# Side-chain changes in a nanobody designed against an S1 domain protein

The target was an S1 RNA binding domain-containing protein from Actinomycetes, possibly a single domain of the full protein. The site spanned strands and neighbouring loops, and mixed charged, polar and hydrophobic side chains.

Target sequence: MDEYAWPAGPEVPEPEAVRRSWAETVVALPVGSHVGGEVIGRQRFGVFIRVEGISNAVALAEITAMPRGMELPPLGAHVEGTVIDHAHHNHQVKIRLPV

Starting nanobody (VHH) sequence: EVQLVESGGGVVQPGGSLRLSCAASGFTLSDYDMYWYRQAAGIERELIAAIYSGGSTSYVDSVKGRFTISRDNSENTMYLQMNSLRAEDTGLYYCARIDFSPDSWSLSGNAIWGQGTLVTVSS

Folding the sequences together gives this model.
Amino acid sequence: MDEYAWPAGPEVPEPEAVRRSWAETVVALPVGSHVGGEVIGRQRFGVFIRVEGISNAVALAEITAMPRGMELPPLGAHVEGTVIDHAHHNHQVKIRLPV
Amino acid sequence: EVQLVESGGGVVQPGGSLRLSCAASGFTLSDYDMYWYRQAAGIERELIAAIYSGGSTSYVDSVKGRFTISRDNSENTMYLQMNSLRAEDTGLYYCARIDFSPDSWSLSGNAIWGQGTLVTVSS
């Protein structure tokens, strides 16, 4: 049974760095684009992902954006998905995980 | 000062419909990601639907095709249209503003909840 954890530790981007890079992140990850990364946080509502290939980008895949019956990916797992929205107020990329 | 107030719950027969409302005050609803949760007796709250600040929506599979989340920005109100209701949809329905900031990763520190509105599906 995989653990639930909030994002913590040195691999979690600093909030100021995430904010500072946000405009570049939005340009690099338009809605509909493909994104991959590693799970850095896991909760009952979804998983937080450190986006690979883009400095200081964080994504969230919520259970509403996952296939039916999919188990939440474990911490450290690599996941891939599609950008569905940008949360400009907290600088998070919302993504959907495929079947 | 920041508040969410749910309304529209009630008793309905299986196959029936209800429309829930979530009136927001103290903030602009469309600037945030907004969520509907439900809680059956003895179970933790579960996320069922989201409307993101950009307008995209997402649903868990158990409600997809039956429930529609929407918002009216001029009324600062979010809605959940629930159709084809089933007994298992019975529960207390909450709207929430949840903000998962990088510098605050606690749900209780990032969430504003309403008091909930009860939906009972029974014959």

All structures and binding outcomes were computed, not measured. Each candidate was made from, and compared with, the best design so far, called the template. Numbering is sequential along each chain and follows no antibody scheme.

## Candidate 1

D33W/Y52K reduced predicted binding and was dropped. Binder Asp33 (CDR1) had formed a salt bridge with target Lys94, while binder Tyr52 (CDR2) had hydrogen-bonded to target Glu62 and packed against Glu62, Ile84, Asp85 and Lys94. The candidate could not be placed reliably. Removing an acid and adding a base beside the target's lysine was probably unfavorable.

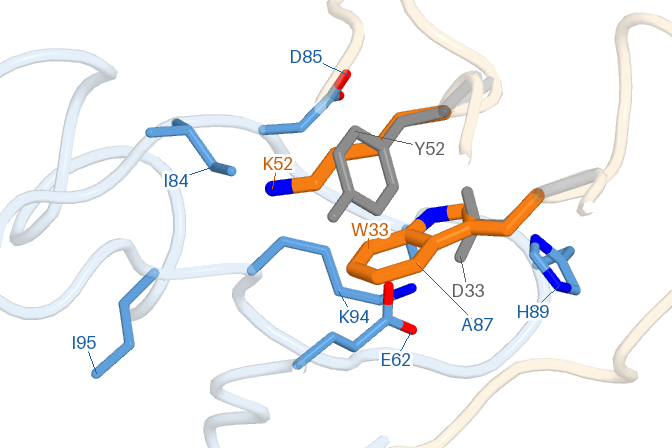
D33W/Y52K overlaid on the template pose, with old side chains gray, new ones orange and target residues, including Glu62, Asp85 and Lys94, blue. Each close-up shows one of several predicted models, with close polar atoms joined by dashes; only those that persist from model to model count as bonds in the text.

## Candidate 2

With S56Y, predicted affinity rose sharply, and this became the template. In CDR2, Ser56 had hydrogen-bonded to target Asp85 and the Ile84 backbone; tyrosine instead packed against Ile84. Covering this hydrophobic side chain may have been worth more than the polar bonds. Binder Ser58 also switched its hydrogen bond from target Arg96 to Thr64, and binder Asp103 gained a salt bridge with target Arg19.

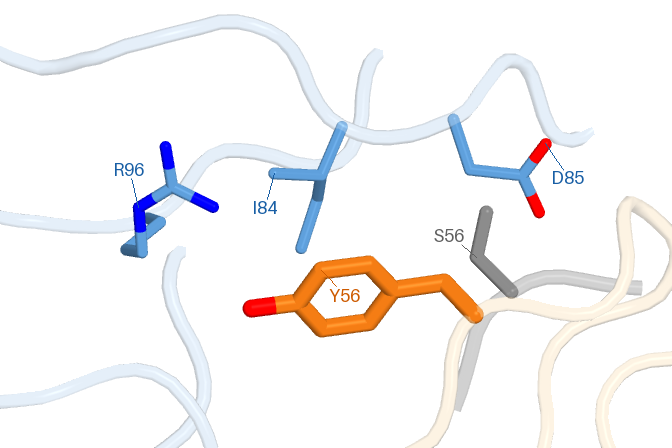
S56Y beside target Ile84, Asp85 and Arg96.

## Candidate 3

S58L/D103E left predicted binding essentially unchanged, and the template was kept. Binder Leu58 gave up the hydrogen bond to target Thr64 but packed against Thr64 and Ala65, possibly an even trade. In CDR3, Glu103 preserved the negative charge and the salt bridge with target Arg19.

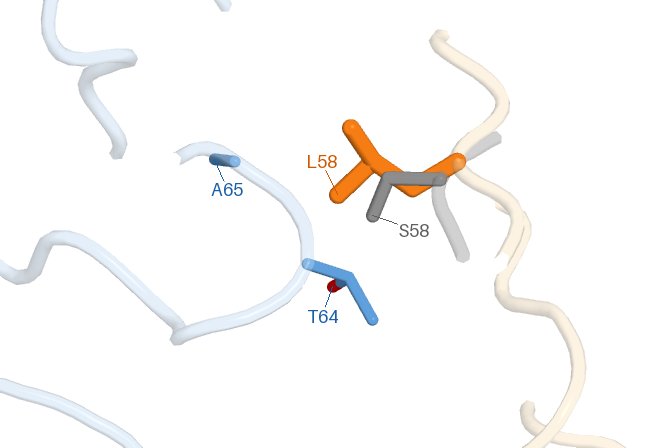
S58L beside target Thr64 and Ala65.

## Candidate 4

Y32N/A50V/G54R/Y56H was predicted to be very harmful and was discarded. Binder Tyr32 and Tyr56 had rested against target His89 and Ile84, respectively. The binder's Gly54 backbone had bonded to target Asp85, and its Ala50 had grazed target Thr64. No dependable pose emerged; replacing both tyrosines with smaller polar residues may have cost too much packing.

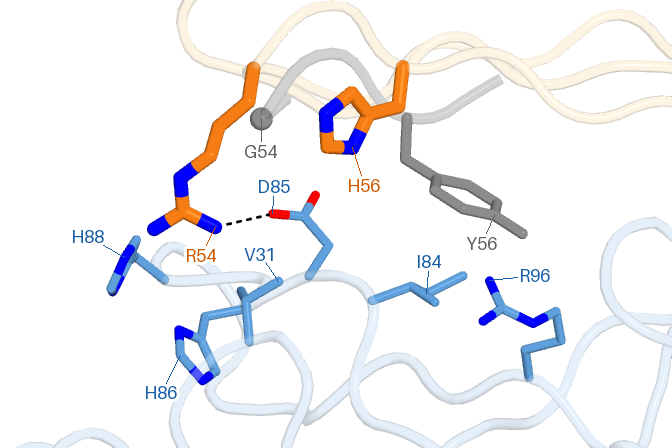
G54R/Y56H near target Ile84, Asp85, His88 and Arg96.

## Candidate 5

Predicted affinity fell steeply with Y56S/S106D, so the template stood. Binder Ser56 recovered its hydrogen bonds to target Ile84 and Asp85 at the expense of the ring's packing. CDR3 position 106 only brushed target Trp6 before and after. Since the result mirrored candidate 2, losing the tyrosine was the likelier cause.

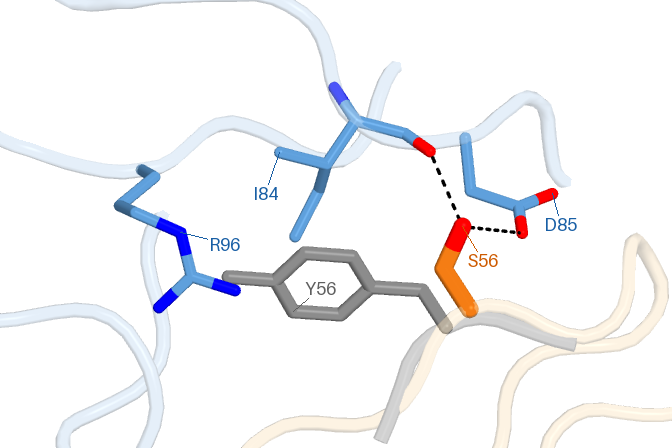
Y56S beside target Ile84, Asp85 and Arg96.

## Candidate 6

Y52R/S53A/Y59H/P102L greatly reduced predicted binding and was not retained. Binder Ser53 and Tyr59 had been marginal contacts, whereas Tyr52 had lain against target Glu62 and Lys94, and CDR3 Pro102 against target Pro15. The new pose was uncertain. Arginine may have been repelled by the target's lysine, although its effect was not isolated.

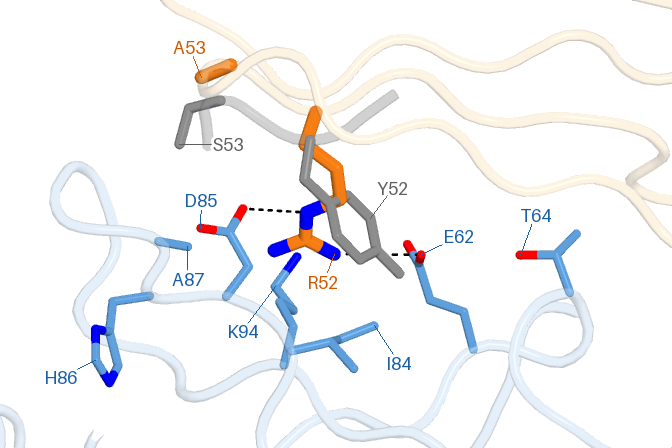
Y52R/S53A near target Glu62, Asp85, His86 and Lys94.

## Candidate 7

N110F was predicted to be harmful and was set aside. Neither asparagine nor phenylalanine at this CDR3 position touched the target consistently, so the contacts did not explain the result.

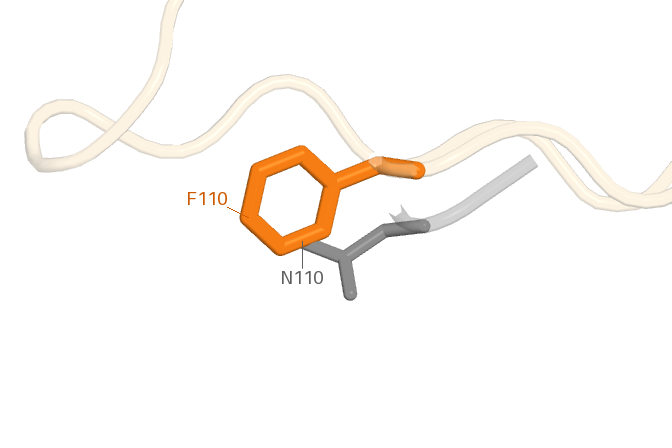
N110F, with no target residue close enough to be drawn.

## Candidate 8

Y52R/Y56W caused a large fall in predicted affinity, leaving the template in place. Both CDR2 tyrosines had packed against target Ile84, and binder Tyr52 had also bonded to target Glu62. No reliable complex was obtained. As in candidates 1 and 6, a flexible cation may have been a poor substitute for the ring at 52; tryptophan's bulk could also have contributed.

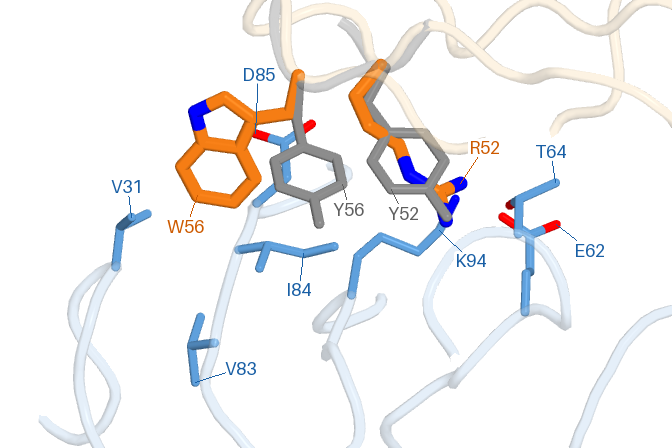
Y52R/Y56W overlaid on the template pose near target Glu62, Ile84, Asp85 and Lys94.

## Candidate 9

I98N/F100N improved predicted binding and was carried forward. In CDR3, Phe100 had packed against target Trp6, Phe45, Phe48 and Leu60, with a backbone hydrogen bond to Gln92. Binder Asn100 instead bonded to target Gln92 through its side chain and Asn90 through its backbone. Binder position 98, previously without a stable contact, gained a backbone bond to target His89. The polar contacts apparently outweighed the lost packing, but neither change was tested alone.

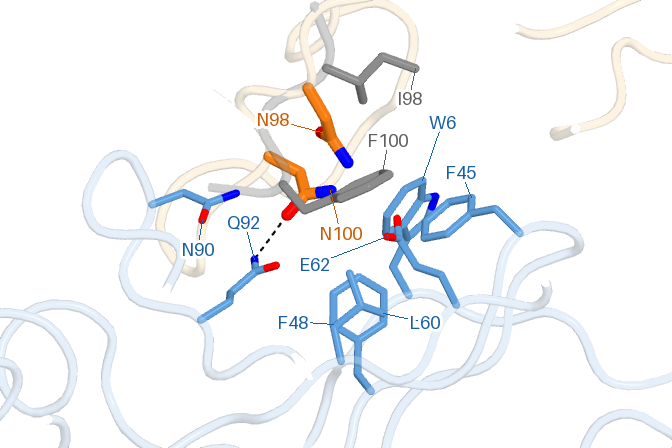
I98N/F100N near target Trp6, Phe45, Phe48, Asn90 and Gln92.

## Candidate 10

Predicted affinity rose with L107S/N110F, and both changes entered the template. Binder Ser107 kept little of leucine's packing against target Trp6, while binder Phe110 now lay against target Trp6 and Phe45. N110F alone had been predicted to be harmful in candidate 7. Removing binder Phe100, Leu107 or both may have freed this aromatic surface for another ring.

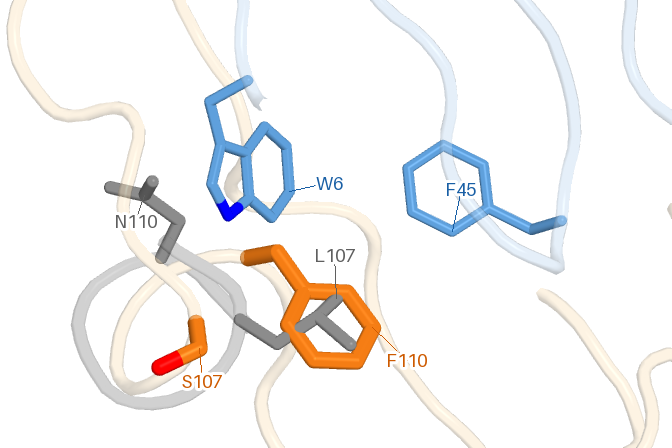
L107S/N110F beside target Trp6 and Phe45.

## Candidate 11

Y56G/N100Y/P102I/S106D was predicted to be strongly harmful and was dropped. The changes removed the binder's ring from target Ile84, its amide from target Asn90 and Gln92, and its proline from target Pro15; binder Ser106 had been peripheral. With the pose unresolved, the loss could not be apportioned, though earlier results implicated position 56.

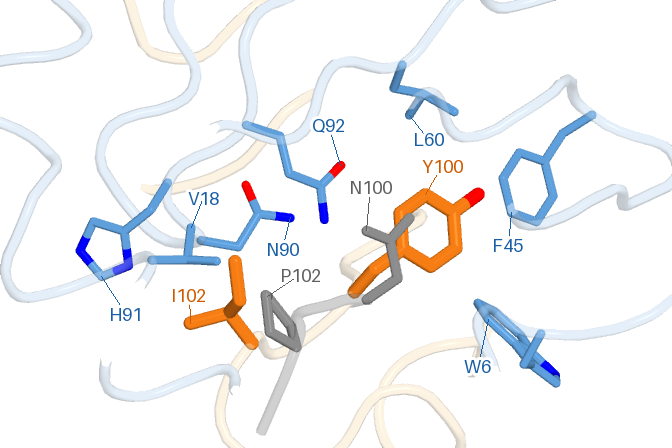
N100Y/P102I near target Trp6, Phe45, Asn90 and Gln92.

## Candidate 12

With Y32T/S58I/D103R/S107W, predicted binding was much reduced, and the template remained. Binder Tyr32 had packed against target His89, and binder Ser58 had bonded to target Thor64. D103R turned the salt-bridge partner of target Arg19 into a like charge, while S107W added bulk near target Trp6. Repulsion and crowding were plausible, but no trustworthy pose was available to show either.

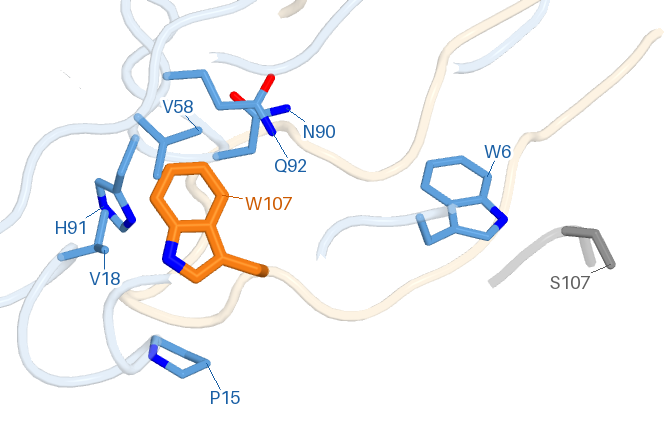
S107W overlaid on the template pose near target Trp6, Pro15 and Gln92.

## Candidate 13

L29F/G54R/S101T/G109D was predicted to be helpful and became the template. Binder positions 29 and 109 made no persistent contact before or after. Binder Arg54 lost glycine's backbone bond to target Asp85 and only skimmed Asp85 and His88, while binder Thr101 stayed marginal beside target Asn90. Elsewhere, the binder's Ser107 backbone gained a bond to target Trp6, and its Asp103 lost the salt bridge to target Arg19. These contacts did not clearly explain the gain.

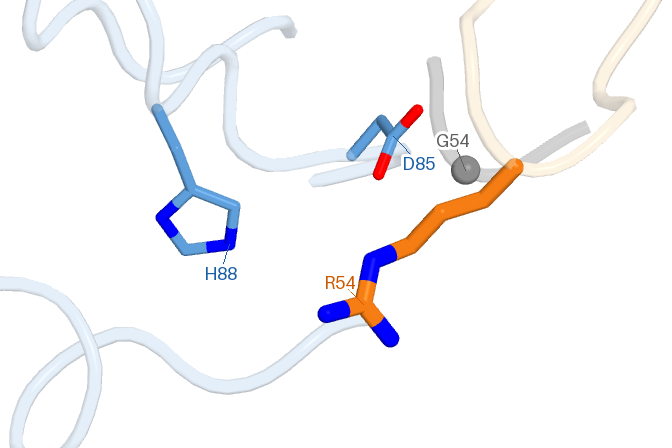
G54R beside target Asp85 and His88.

## Candidate 14

Predicted affinity fell sharply with D31A/Y35T/Y56A/S104D, which was discarded. Binder Tyr35 (CDR1) had hydrogen-bonded to target Glu62 and Lys94, and binder Tyr56 had by now added a bond to target Arg96 to its Ile84 packing. The candidate's placement was uncertain, but threonine and alanine were probably too short to reach these partners. Binder Asp31 and Ser104 had made only glancing contacts.

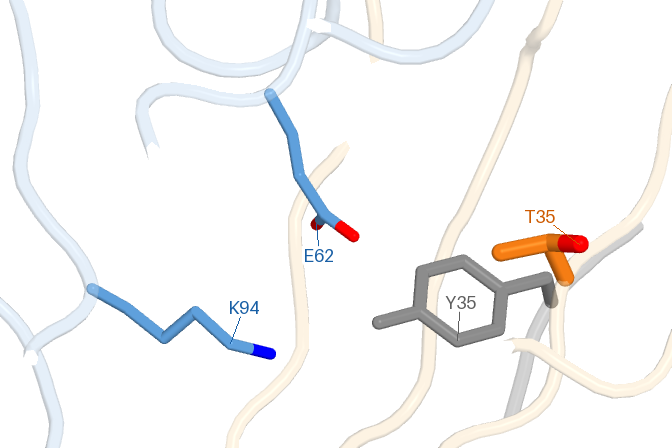
Y35T beside target Glu62 and Lys94.

## Candidate 15

Y52H alone greatly reduced predicted binding and was not kept. The binder's tyrosine had bonded to target Glu62 while packing against Ile84, Asp85 and Lys94, and histidine yielded no convincing pose. Its smaller ring probably could not supply both the reach and the packing, suggesting that aromatic character alone was insufficient.

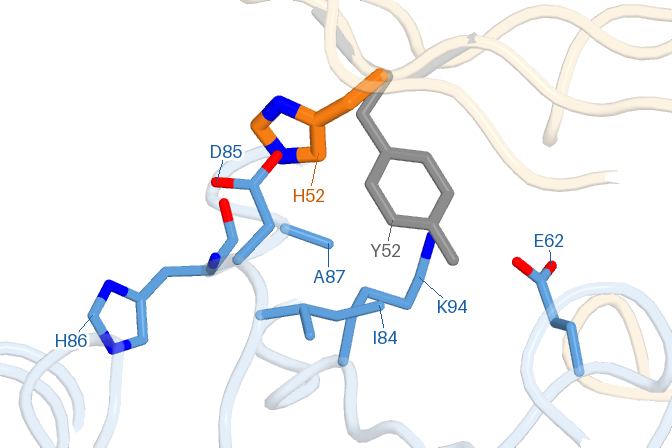
Y52H overlaid on the template pose near target Glu62, Ile84, Asp85 and Lys94.

## Candidate 16

S58Q/F110M was predicted to be very harmful, and the template stood. Binder Ser58 had bonded to target Thr64, and binder Phe110 had packed against target Trp6 and Phe45. The new complex could not be modelled reliably. Methionine may have matched those rings poorly, but glutamine could also have been responsible, even though leucine had been tolerated at 58.

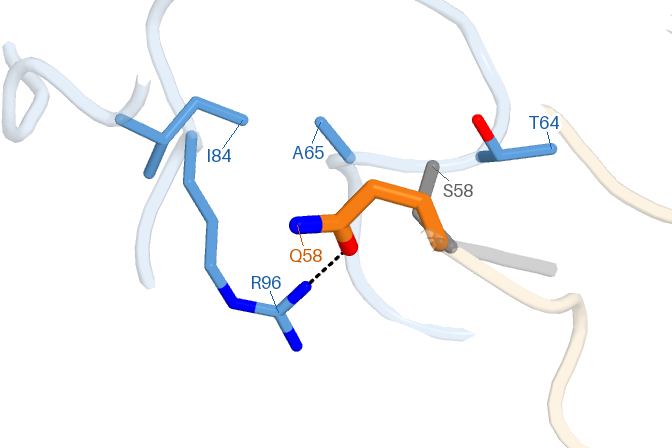
S58Q near target Thr64, Ala65, Ile84 and Arg96.

## Candidate 17

Y56S/N98L/T101S/S106D brought a large fall in predicted affinity and was dropped. Binder Ser56 bonded to target Asp85 but lacked tyrosine's contacts with Ile84 and Arg96, and binder Ser58 lost its bond to target Thor64. The changed CDR3 positions touched the target only lightly before and after, again pointing to position 56.

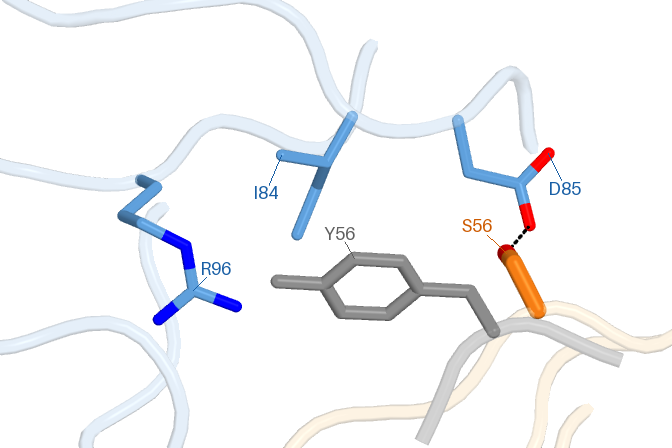
Y56S near target Ile84, Asp85 and Arg96.

## Candidate 18

Y56I/W105Y reduced predicted binding and was not adopted. Binder Ile56 packed against target Asp85 instead of Ile84 and had no hydroxyl to offer Arg96. In CDR3, Tyr105 kept tryptophan's contacts with target Trp6, Pro7 and Phe48. Position 56 therefore seemed the likelier cause, although the smaller ring at 105 may have contributed.

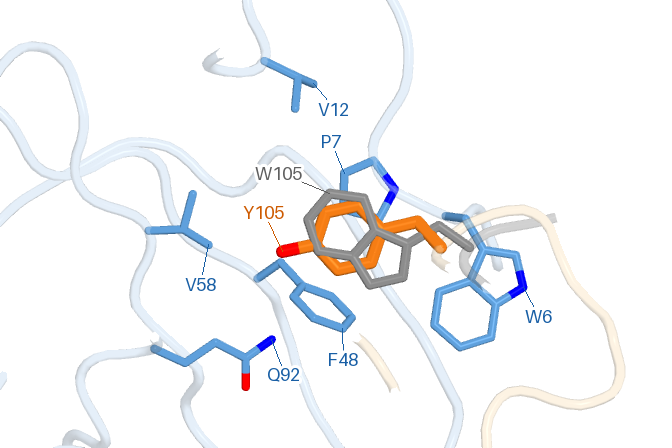
W105Y near target Trp6, Pro7 and Phe48.

## The final design and what the predictions favored

Candidate 13 was the best design overall, with predicted binding far improved over the start. It carried L29F/G54R/S56Y/I98N/F100N/S101T/L107S/G109D/N110F, and its interface was modelled with confidence.

Final sequence: EVQLVESGGGVVQPGGSLRLSCAASGFTFSDYDMYWYRQAAGIERELIAAIYSRGYTSYVDSVKGRFTISRDNSENTMYLQMNSLRAEDTGLYYCARNDNTPDSWSSSDFAIWGQGTLVTVSS

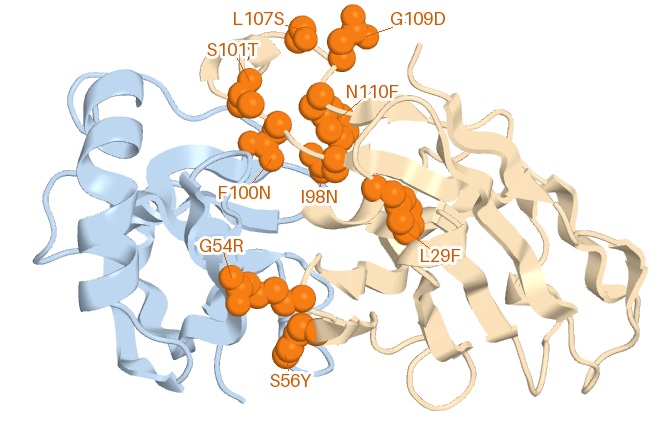
The final complex, with the target pale blue, the binder pale orange and side chains that differ from the start as orange spheres.

The predictions most clearly favored tyrosines at binder positions 52 and 56, where the rings covered target Ile84 and the hydroxyls reached Glu62 and Arg96. Binder Asp33 and Tyr35 complemented target Lys94 and Glu62, though neither was changed alone. Framework Leu47 and Val60 covered target Ile63 and Thr64, and framework Glu44 and Asp61 met target Arg44 and Arg68, but these positions were never varied.

In CDR3, the favored arrangement paired a small polar Asn100, bonded to target Asn90 and Gln92, with aromatic residues at binder positions 105 and 110 against the target's Trp6, Phe45 and Phe48 patch. Binder Pro102 rested on target Pro15. Phenylalanine at 110 was favored only alongside other CDR3 changes that may have made room for it.

The predictions disfavored histidine at binder position 52 and serine at 56. They also disfavored every combination that put a positive charge at 52, replaced binder Tyr56, or stripped several established side-chain contacts at once.